Target, a chorismate mutase from Gemmatimonadota (possibly a single domain of it): MPEEEGEGAGDARRRLDDLRERIETLDDELIRLMGARREAVLEVGRLKRDLGLPVMDPAREARVVRRAAERARSQGVDEEMTRDVIWRIIASARETQEGERGWGPPDYPSRDTGSEDG

Starting minibinder, 76 residues: MSELFKKIEKVFREEFKDNPPPTKSDIQIAKNQLEYDDKYKPNATDKQRVKGIINVLKEGDSKKGVKIIKKFLKKL

A model of the two together, with the target as the first chain:
Amino acid sequence: MPEEEGEGAGDARRRLDDLRERIETLDDELIRLMGARREAVLEVGRLKRDLGLPVMDPAREARVVRRAAERARSQGVDEEMTRDVIWRIIASARETQEGERGWGPPDYPSRDTGSEDG
Amino acid sequence: MSELFKKIEKVFREEFKDNPPPTKSDIQIAKNQLEYDDKYKPNATDKQRVKGIINVLKEGDSKKGVKIIKKFLKKL
């Protein structure tokens, strides 16, 4: 006879385990989508460089964040949390673009300091 | 961070002391726009930089941020 913890208690524990696995699966999908987004943003950056356009576009970034917050609101997701997350994702993409081709600020010659940031 | 950005960040934090914390979004917009100006418009005056921030805050529909930064602009 399977052990009877009370049929309701065993069902609740099994449901907890199922939900935890579901959350992990959702997290995996979030990571996959972040990677796909990053690839698209990097390709946009390459096209802008080829066209001689500024890669930075603060107005577009602000519109992206605004759109994300509006979508979060319509889906019952916290708007401020969504803004924070999207800004962090945008910042990560910027860091990758700077590392990929080094378009960040050049080293400045310092008069005789020697302790260059490098 | 530029001295201008530090002043703007301070203004946001002071204006929101008694309310929900200042939105990181408004601070991030200001930071990004000032970095853009540093790279592409290095000769912009502080007033021009702040007007640029107001424009980007409007693109993000940040009415509260726009109000705060317009007050800051008047003091420049």
């Amino acid at each position: 006879m399977p052990e009877e913890e009370g049929e309701g208690a065993g069902d609740a524990r099994r449901r907890l385990d199922d939900l935890r696995e579901r959350i992990e699966t959702l997290d995996d999908e979030l990571i996959r989508l972040m990677g796909a987004r990053r690839e698209a943003v990097l390709e946009v950056g390459r096209l802008k460089r080829d066209l001689g356009l500024p890669v930075m576009d603060p107005a577009r970034e602000a519109r992206v964040v605004r759109r994300a917050a509006e979508r979060a609101r319509s889906q019952g997701v916290d708007e401020e949390m969504t803004r924070d997350v999207i800004w962090r994702i945008i910042a990560s993409a910027r860091e990758t673009q700077e590392g990929e081709r080094g378009w960040g600020p050049p080293d400045y010659p310092s008069r005789d300091t020697g302790s260059e940031d490098g | 961070m530029s001295e201008l950005f530090k002043k703007i960040e301070k203004v946001f934090r002071e204006e929101f002391k008694d309310n929900p914390p200042p939105t990181k979004s408004d601070i991030q917009i200001a930071k990004n726009q000032l970095e853009y100006d540093d790279k592409y418009k290095p000769n912009a005056t502080d007033k021009q930089r702040v007007k640029g921030i107001i424009n980007v805050l409007k693109e993000g529909d940040s009415k509260k941020g726009v109000k705060i930064i317009k007050k800051f602009l008047k003091k420049l």

The target site combines a helical surface, including P58, A62, E80, R83, D84, W87 and R94, with loops around P54 to M56 and W103 to D107. The binder met it mainly with helix 2, supported by helix 3. All structures were computed, and each verdict on whether a change helped binding came from calculation rather than experiment. Each design was built on the incumbent, the best one up to that point, and compared with it.

## Design 1: G60V

G60, in binder helix 3, only grazed the target's A62 and R66. With valine there, predicted binding was weaker, and the starting design stayed. No reliable pose emerged, so any explanation is tentative, but a branched side chain may not fit where glycine lets the helices approach closely.

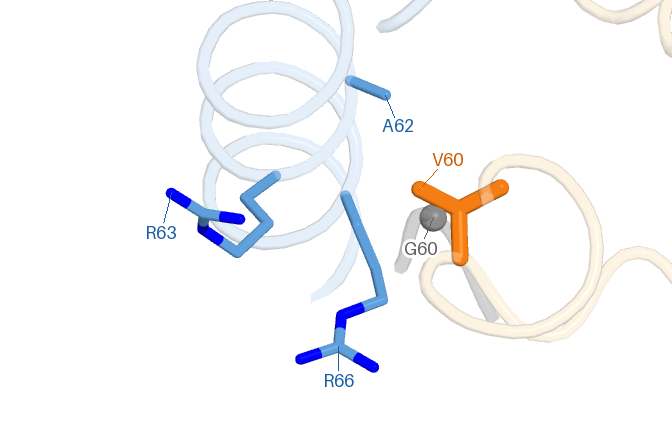
G60V near target A62, R63 and R66, with the old side chain gray, the new one orange and target residues blue, as in all close-ups. Here and below, any dashes link polar atoms that lie close in one sampled model; some don't hold up in repeat predictions, and the text doesn't count them.

## Design 2: P21S and I29L

At the start of binder helix 2, P21 had no steady target contact, while I29 lay against the target's A62 and W87. Predicted binding was stronger, and this became the incumbent. S21 reached the target's E80, L29 kept isoleucine's partners, and binder Q33 settled against target P58. Leucine's shape or serine's flexibility may have seated the helix better, but their effects cannot be separated.

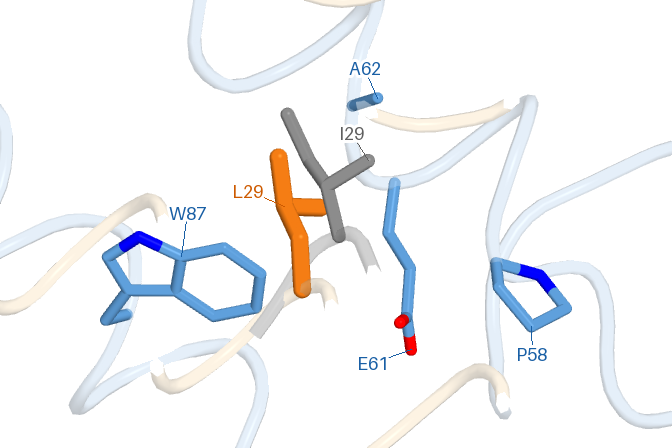
I29L with target P58, E61, A62 and W87.

## Design 3: S25I and Y40F

Binder S25 hydrogen-bonded to the target's W87. Y40 rested on target P54 and M56 and hydrogen-bonded to the backbone of V55. The pair weakened predicted binding and was dropped. I25 leaned on the target's R83 and W87, F40 kept only P54, and binder K24 lost its salt bridge to target D84. Each change removed a hydroxyl, and new packing, including some by binder N32 and Y36, apparently did not make up for the lost polar contacts.

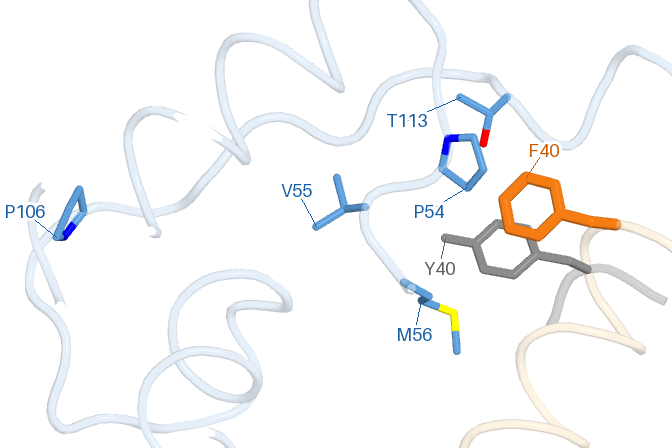
Y40F with target P54, V55, M56, P106 and T113.

## Design 4: K24R

K24, early in binder helix 2, formed a salt bridge with the target's D84. Predicted binding was essentially unchanged, so lysine stayed. Arginine made the same bridge, suggesting that either positive side chain served in this background.

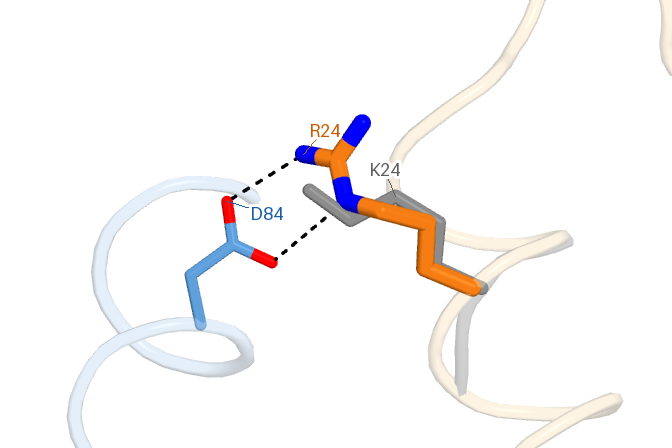
K24R with target D84.

## Design 5: Q33M and K39F

Further along binder helix 2, Q33 touched the target's P58 and K39 touched its M56. Predicted binding became much stronger, and both changes were carried forward. M33 stayed on P58, while F39 spanned target M56, W103 and P106. Binder Y40 also gained a hydrogen bond to the M56 backbone. An aromatic ring plausibly suits this nonpolar pocket between loops, and methionine suits a proline face, though neither change was tested alone.

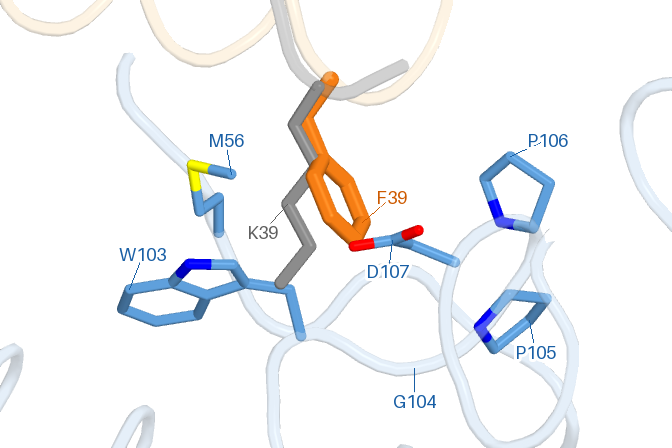
K39F with target M56 and W103 to D107.

## Design 6: L29I and F39R

Binder L29 sat on the target's A62 and W87, and F39 on its M56, W103 and P106. This design had much weaker predicted binding and was set aside. I29 kept the same partners. R39 held M56 and formed a salt bridge with target E98 but gave up W103 and P106, and binder Y40 lost its bond to the M56 backbone. Charge pairing seems a poor substitute for the ring's packing, although isoleucine may share the blame.

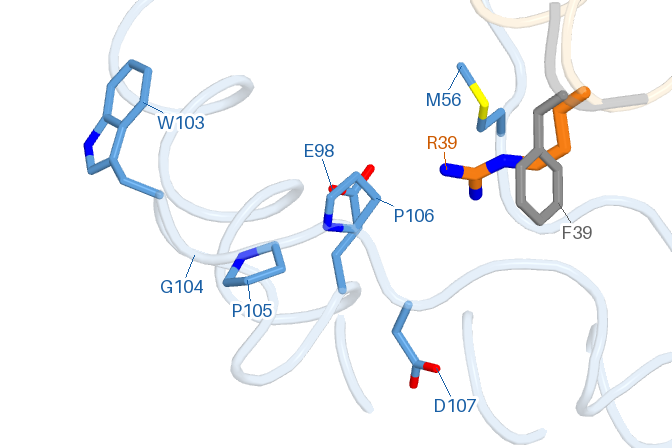
F39R with target M56, E98 and W103 to D107.

## Design 7: P22Q

P22, near the start of binder helix 2, only brushed the target's E80. Glutamine strengthened predicted binding and gave a new incumbent. Q22 hydrogen-bonded to target R83, while binder S25 added packing on target W87 and L29 on target E61. This single change probably helped by offering arginine a polar partner that proline's side chain cannot provide.

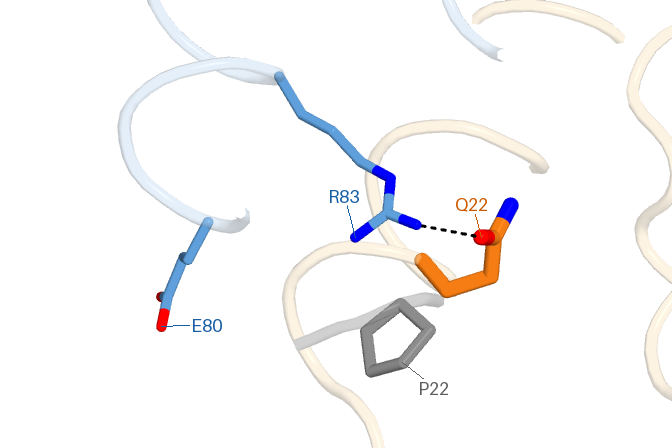
P22Q with target E80 and R83.

## Design 8: T23G and Q28K

Binder T23 had no steady target contact in the incumbent, and Q28 lay against the target's W87. Predicted binding held roughly level, and neither change was kept. G23 made no lasting contact either, K28 still lay on W87, and binder S21 gained a hydrogen bond to target R83. Lysine's methylene groups can presumably cover the ring much as glutamine's do.

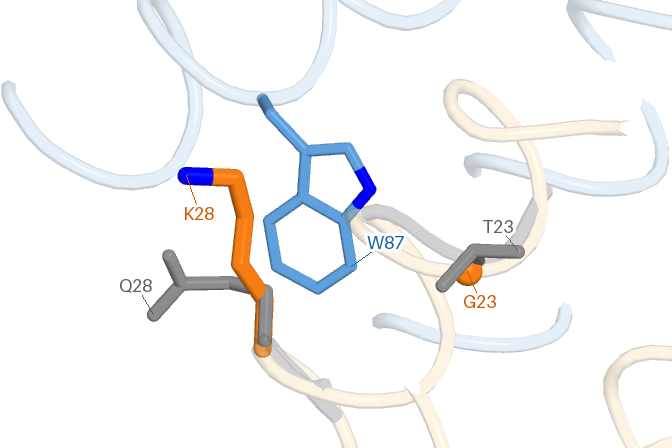
Q28K and T23G with target W87.

## Design 9: Q28K and I69L

The change at binder Q28, which touched target W87, was now paired with one at I69, a helix 4 residue without steady target contact. Predicted binding was far weaker, and the incumbent stood. K28 stayed on W87 and L69 stayed off the target. Binder L29 lost the target's E61 and W87, and N32 lost its packing on target R94, despite gains at binder S21 and F39. Since Q28K was tolerated in design 8, I69L may have disturbed the binder's own packing, but it was not isolated.

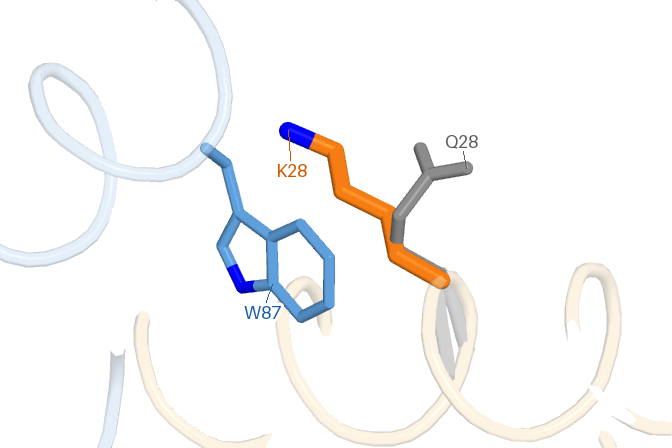
Q28K with target W87.

## Design 10: K24R and Q28K

Binder K24 paired with the target's D84, and Q28 rested on its W87. Changing both made predicted binding much weaker, so neither was adopted. The new residues kept those contacts, yet binder L29 came away from target E61 and W87, and Y40 lost its packing on target W103. The helix may have shifted, though the contacts at the changed positions do not show why.

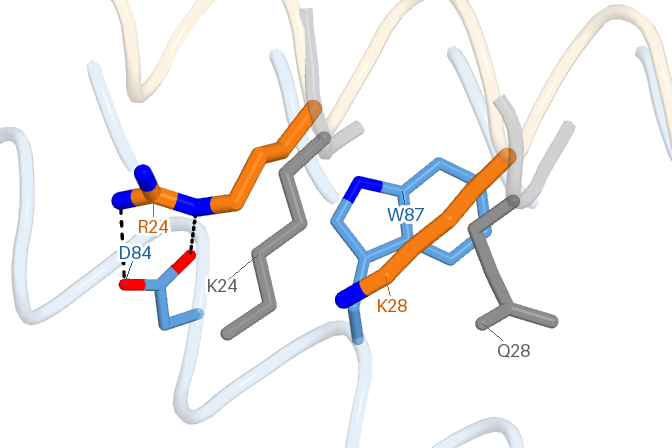
K24R and Q28K with target D84 and W87.

## Design 11: D38E and F39K

Binder D38 had no steady target partner, while its neighbor F39 touched the target's M56, W103 and P106. The result was weaker predicted binding, and the incumbent remained. E38 found no partner, and K39 kept only M56. Binder Y40 lost its contacts with target W103 and its bond to the M56 backbone. Together with design 6, this suggests that F39 both fills the pocket and helps position Y40.

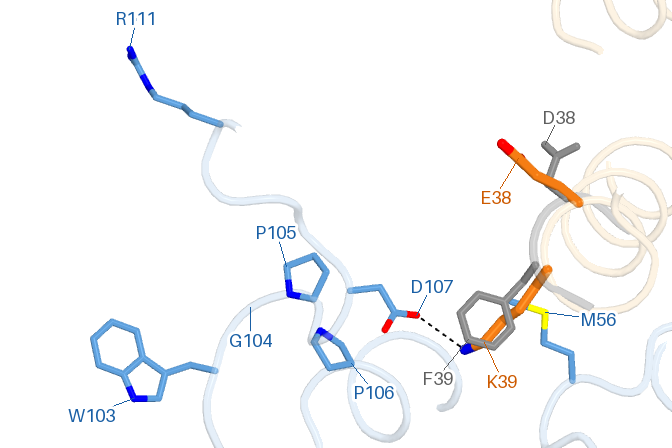
F39K and D38E with target M56, W103 to D107 and R111.

## Design 12: K24R

Binder K24, still bridged to the target's D84, was again changed alone, now in a background containing Q22, M33 and F39. Predicted binding fell sharply, and lysine was retained. R24 kept the bridge, but binder L29 lost target E61, and Y40 lost its bonds to the target's V55 and M56 backbone. Binder E35 also came close to the like-charged target E98. Arginine's bulk may suit this background less well than that of design 4, and K24R alone could account for design 10.

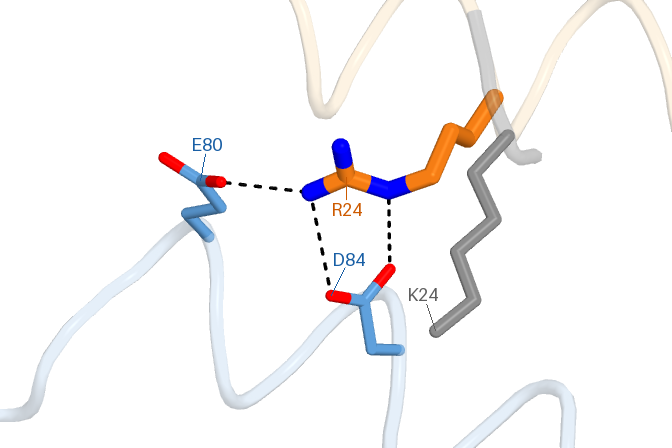
K24R with target E80 and D84.

## Design 13: Y36L and D38M

Binder Y36 covered the target's P54, M56 and P58, whereas D38 had no steady contact. Predicted binding weakened, and the pair was discarded. L36 kept M56 and P58 but missed P54, and M38 found no partner. Binder Y40 lost its bonds to the target's V55 and M56 backbone, although binder S21 gained contacts with target R83. Leucine may be too short to span this patch, but an effect of D38M cannot be excluded.

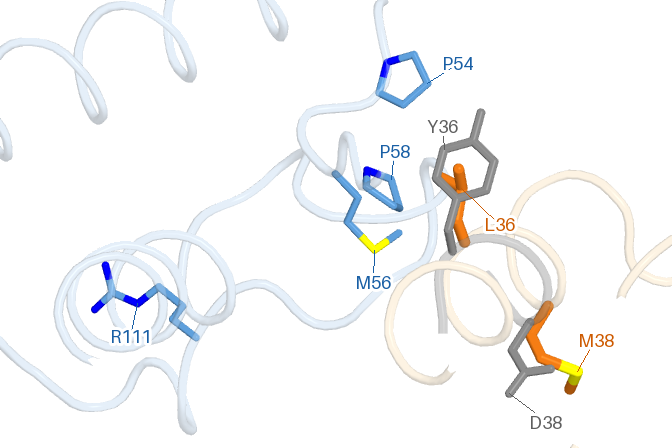
Y36L and D38M with target P54, M56, P58 and R111.

## Design 14: Q28Y and Y40V

Binder Q28 touched the target's W87. Y40 lay among target P54, M56, W103 and P106, hydrogen-bonding to the backbones of V55, M56 and W103. Predicted binding was far weaker, leaving the incumbent in place. The model gave no trustworthy pose from which to read new contacts. Valine lacks tyrosine's reach and hydroxyl, which makes it the likelier cause, though Y28 could also have crowded the target's W87.

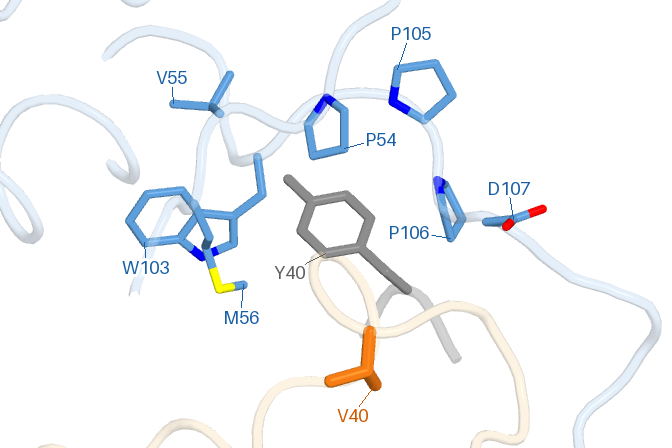
Y40V laid onto the earlier design's pose, with target P54, V55, M56, W103 and P105 to D107.

## Design 15: S25D and L29I

Binder S25 touched and hydrogen-bonded to the target's W87, and L29 contacted its E61, A62 and W87. Much weaker predicted binding followed, and both changes were rejected. D25 kept the hydrogen bond and formed a salt bridge with target R83, but binder Q22 lost its bond to that arginine and S21 left target E80. I29 missed E61. Aspartate may have competed with Q22 for R83, and isoleucine may fit less closely than leucine.

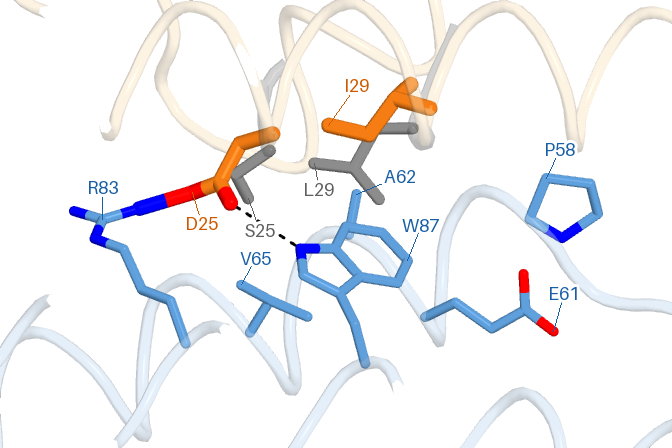
L29I and S25D with target P58, E61, A62, V65, R83 and W87.

## Design 16: R13E

R13, in binder helix 1, had no steady contact with the target. Reversing its charge left predicted binding about the same, and arginine stayed. E13 made no contact either. Some contacts elsewhere came and went, including ones made by binder Y40, a reminder that such shifts need not alter the outcome.

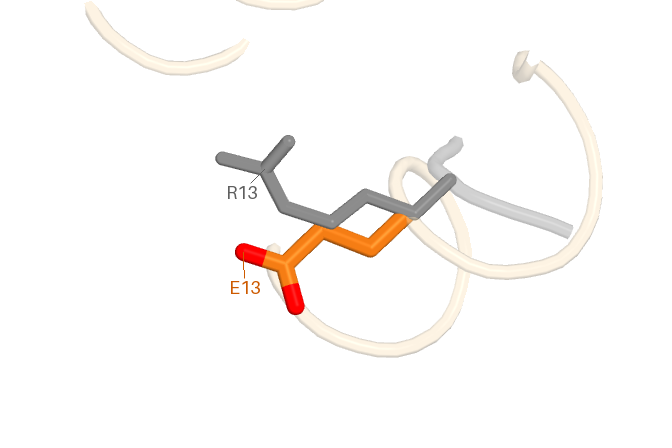
R13E, with no target residue close enough to be drawn.

## What the predictions favor

Design 7 was the best overall, carrying P21S, P22Q, I29L, Q33M and K39F. Its interface was modelled with confidence, and its predicted binding was much stronger than that of the start.

Final sequence: MSELFKKIEKVFREEFKDNPSQTKSDIQLAKNMLEYDDFYKPNATDKQRVKGIINVLKEGDSKKGVKIIKKFLKKL

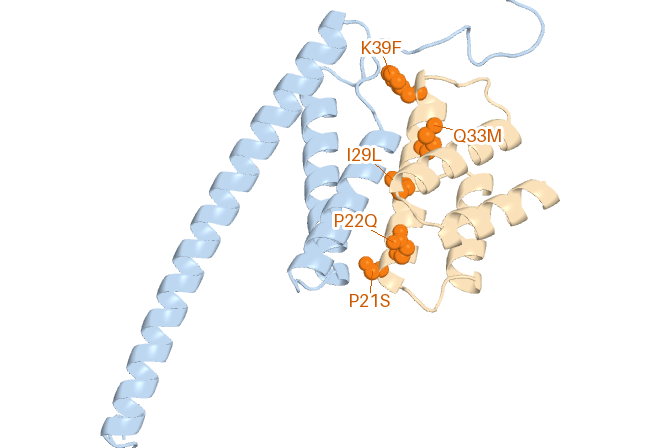
The final complex, with the target pale blue, the binder pale orange and side chains that differ from the start shown as orange spheres.

The predictions favor a binder whose helix 2 brings aromatic side chains to the target's loops. Binder Y36 spans target P54, M56 and P58, F39 reaches W103 and P106, and Y40 combines packing with backbone hydrogen bonds. In the middle of the helix, nonpolar L29 and M33 suit the target's A62, W87 and P58, while N32 and E35 engage its E61 and R94.

The start of the helix appears to want polar residues: Q22 for target R83, lysine at 24 for D84, and a small, neutral serine at 25 for W87, with Q28 alongside. Helix 3 and the following loop add support through binder V56, E59 and D61, which were never varied.

The predictions argue against valine in place of binder G60, positive charge at 39, smaller side chains at 36 or 40, isoleucine or aspartate at 25, and arginine at 24 in the final background. Most of these were tested in pairs, so the evidence against each is indirect. New salt bridges did not rescue designs that lost packing or hydrogen bonds, and even a conservative change needs rechecking once the rest of the interface has changed.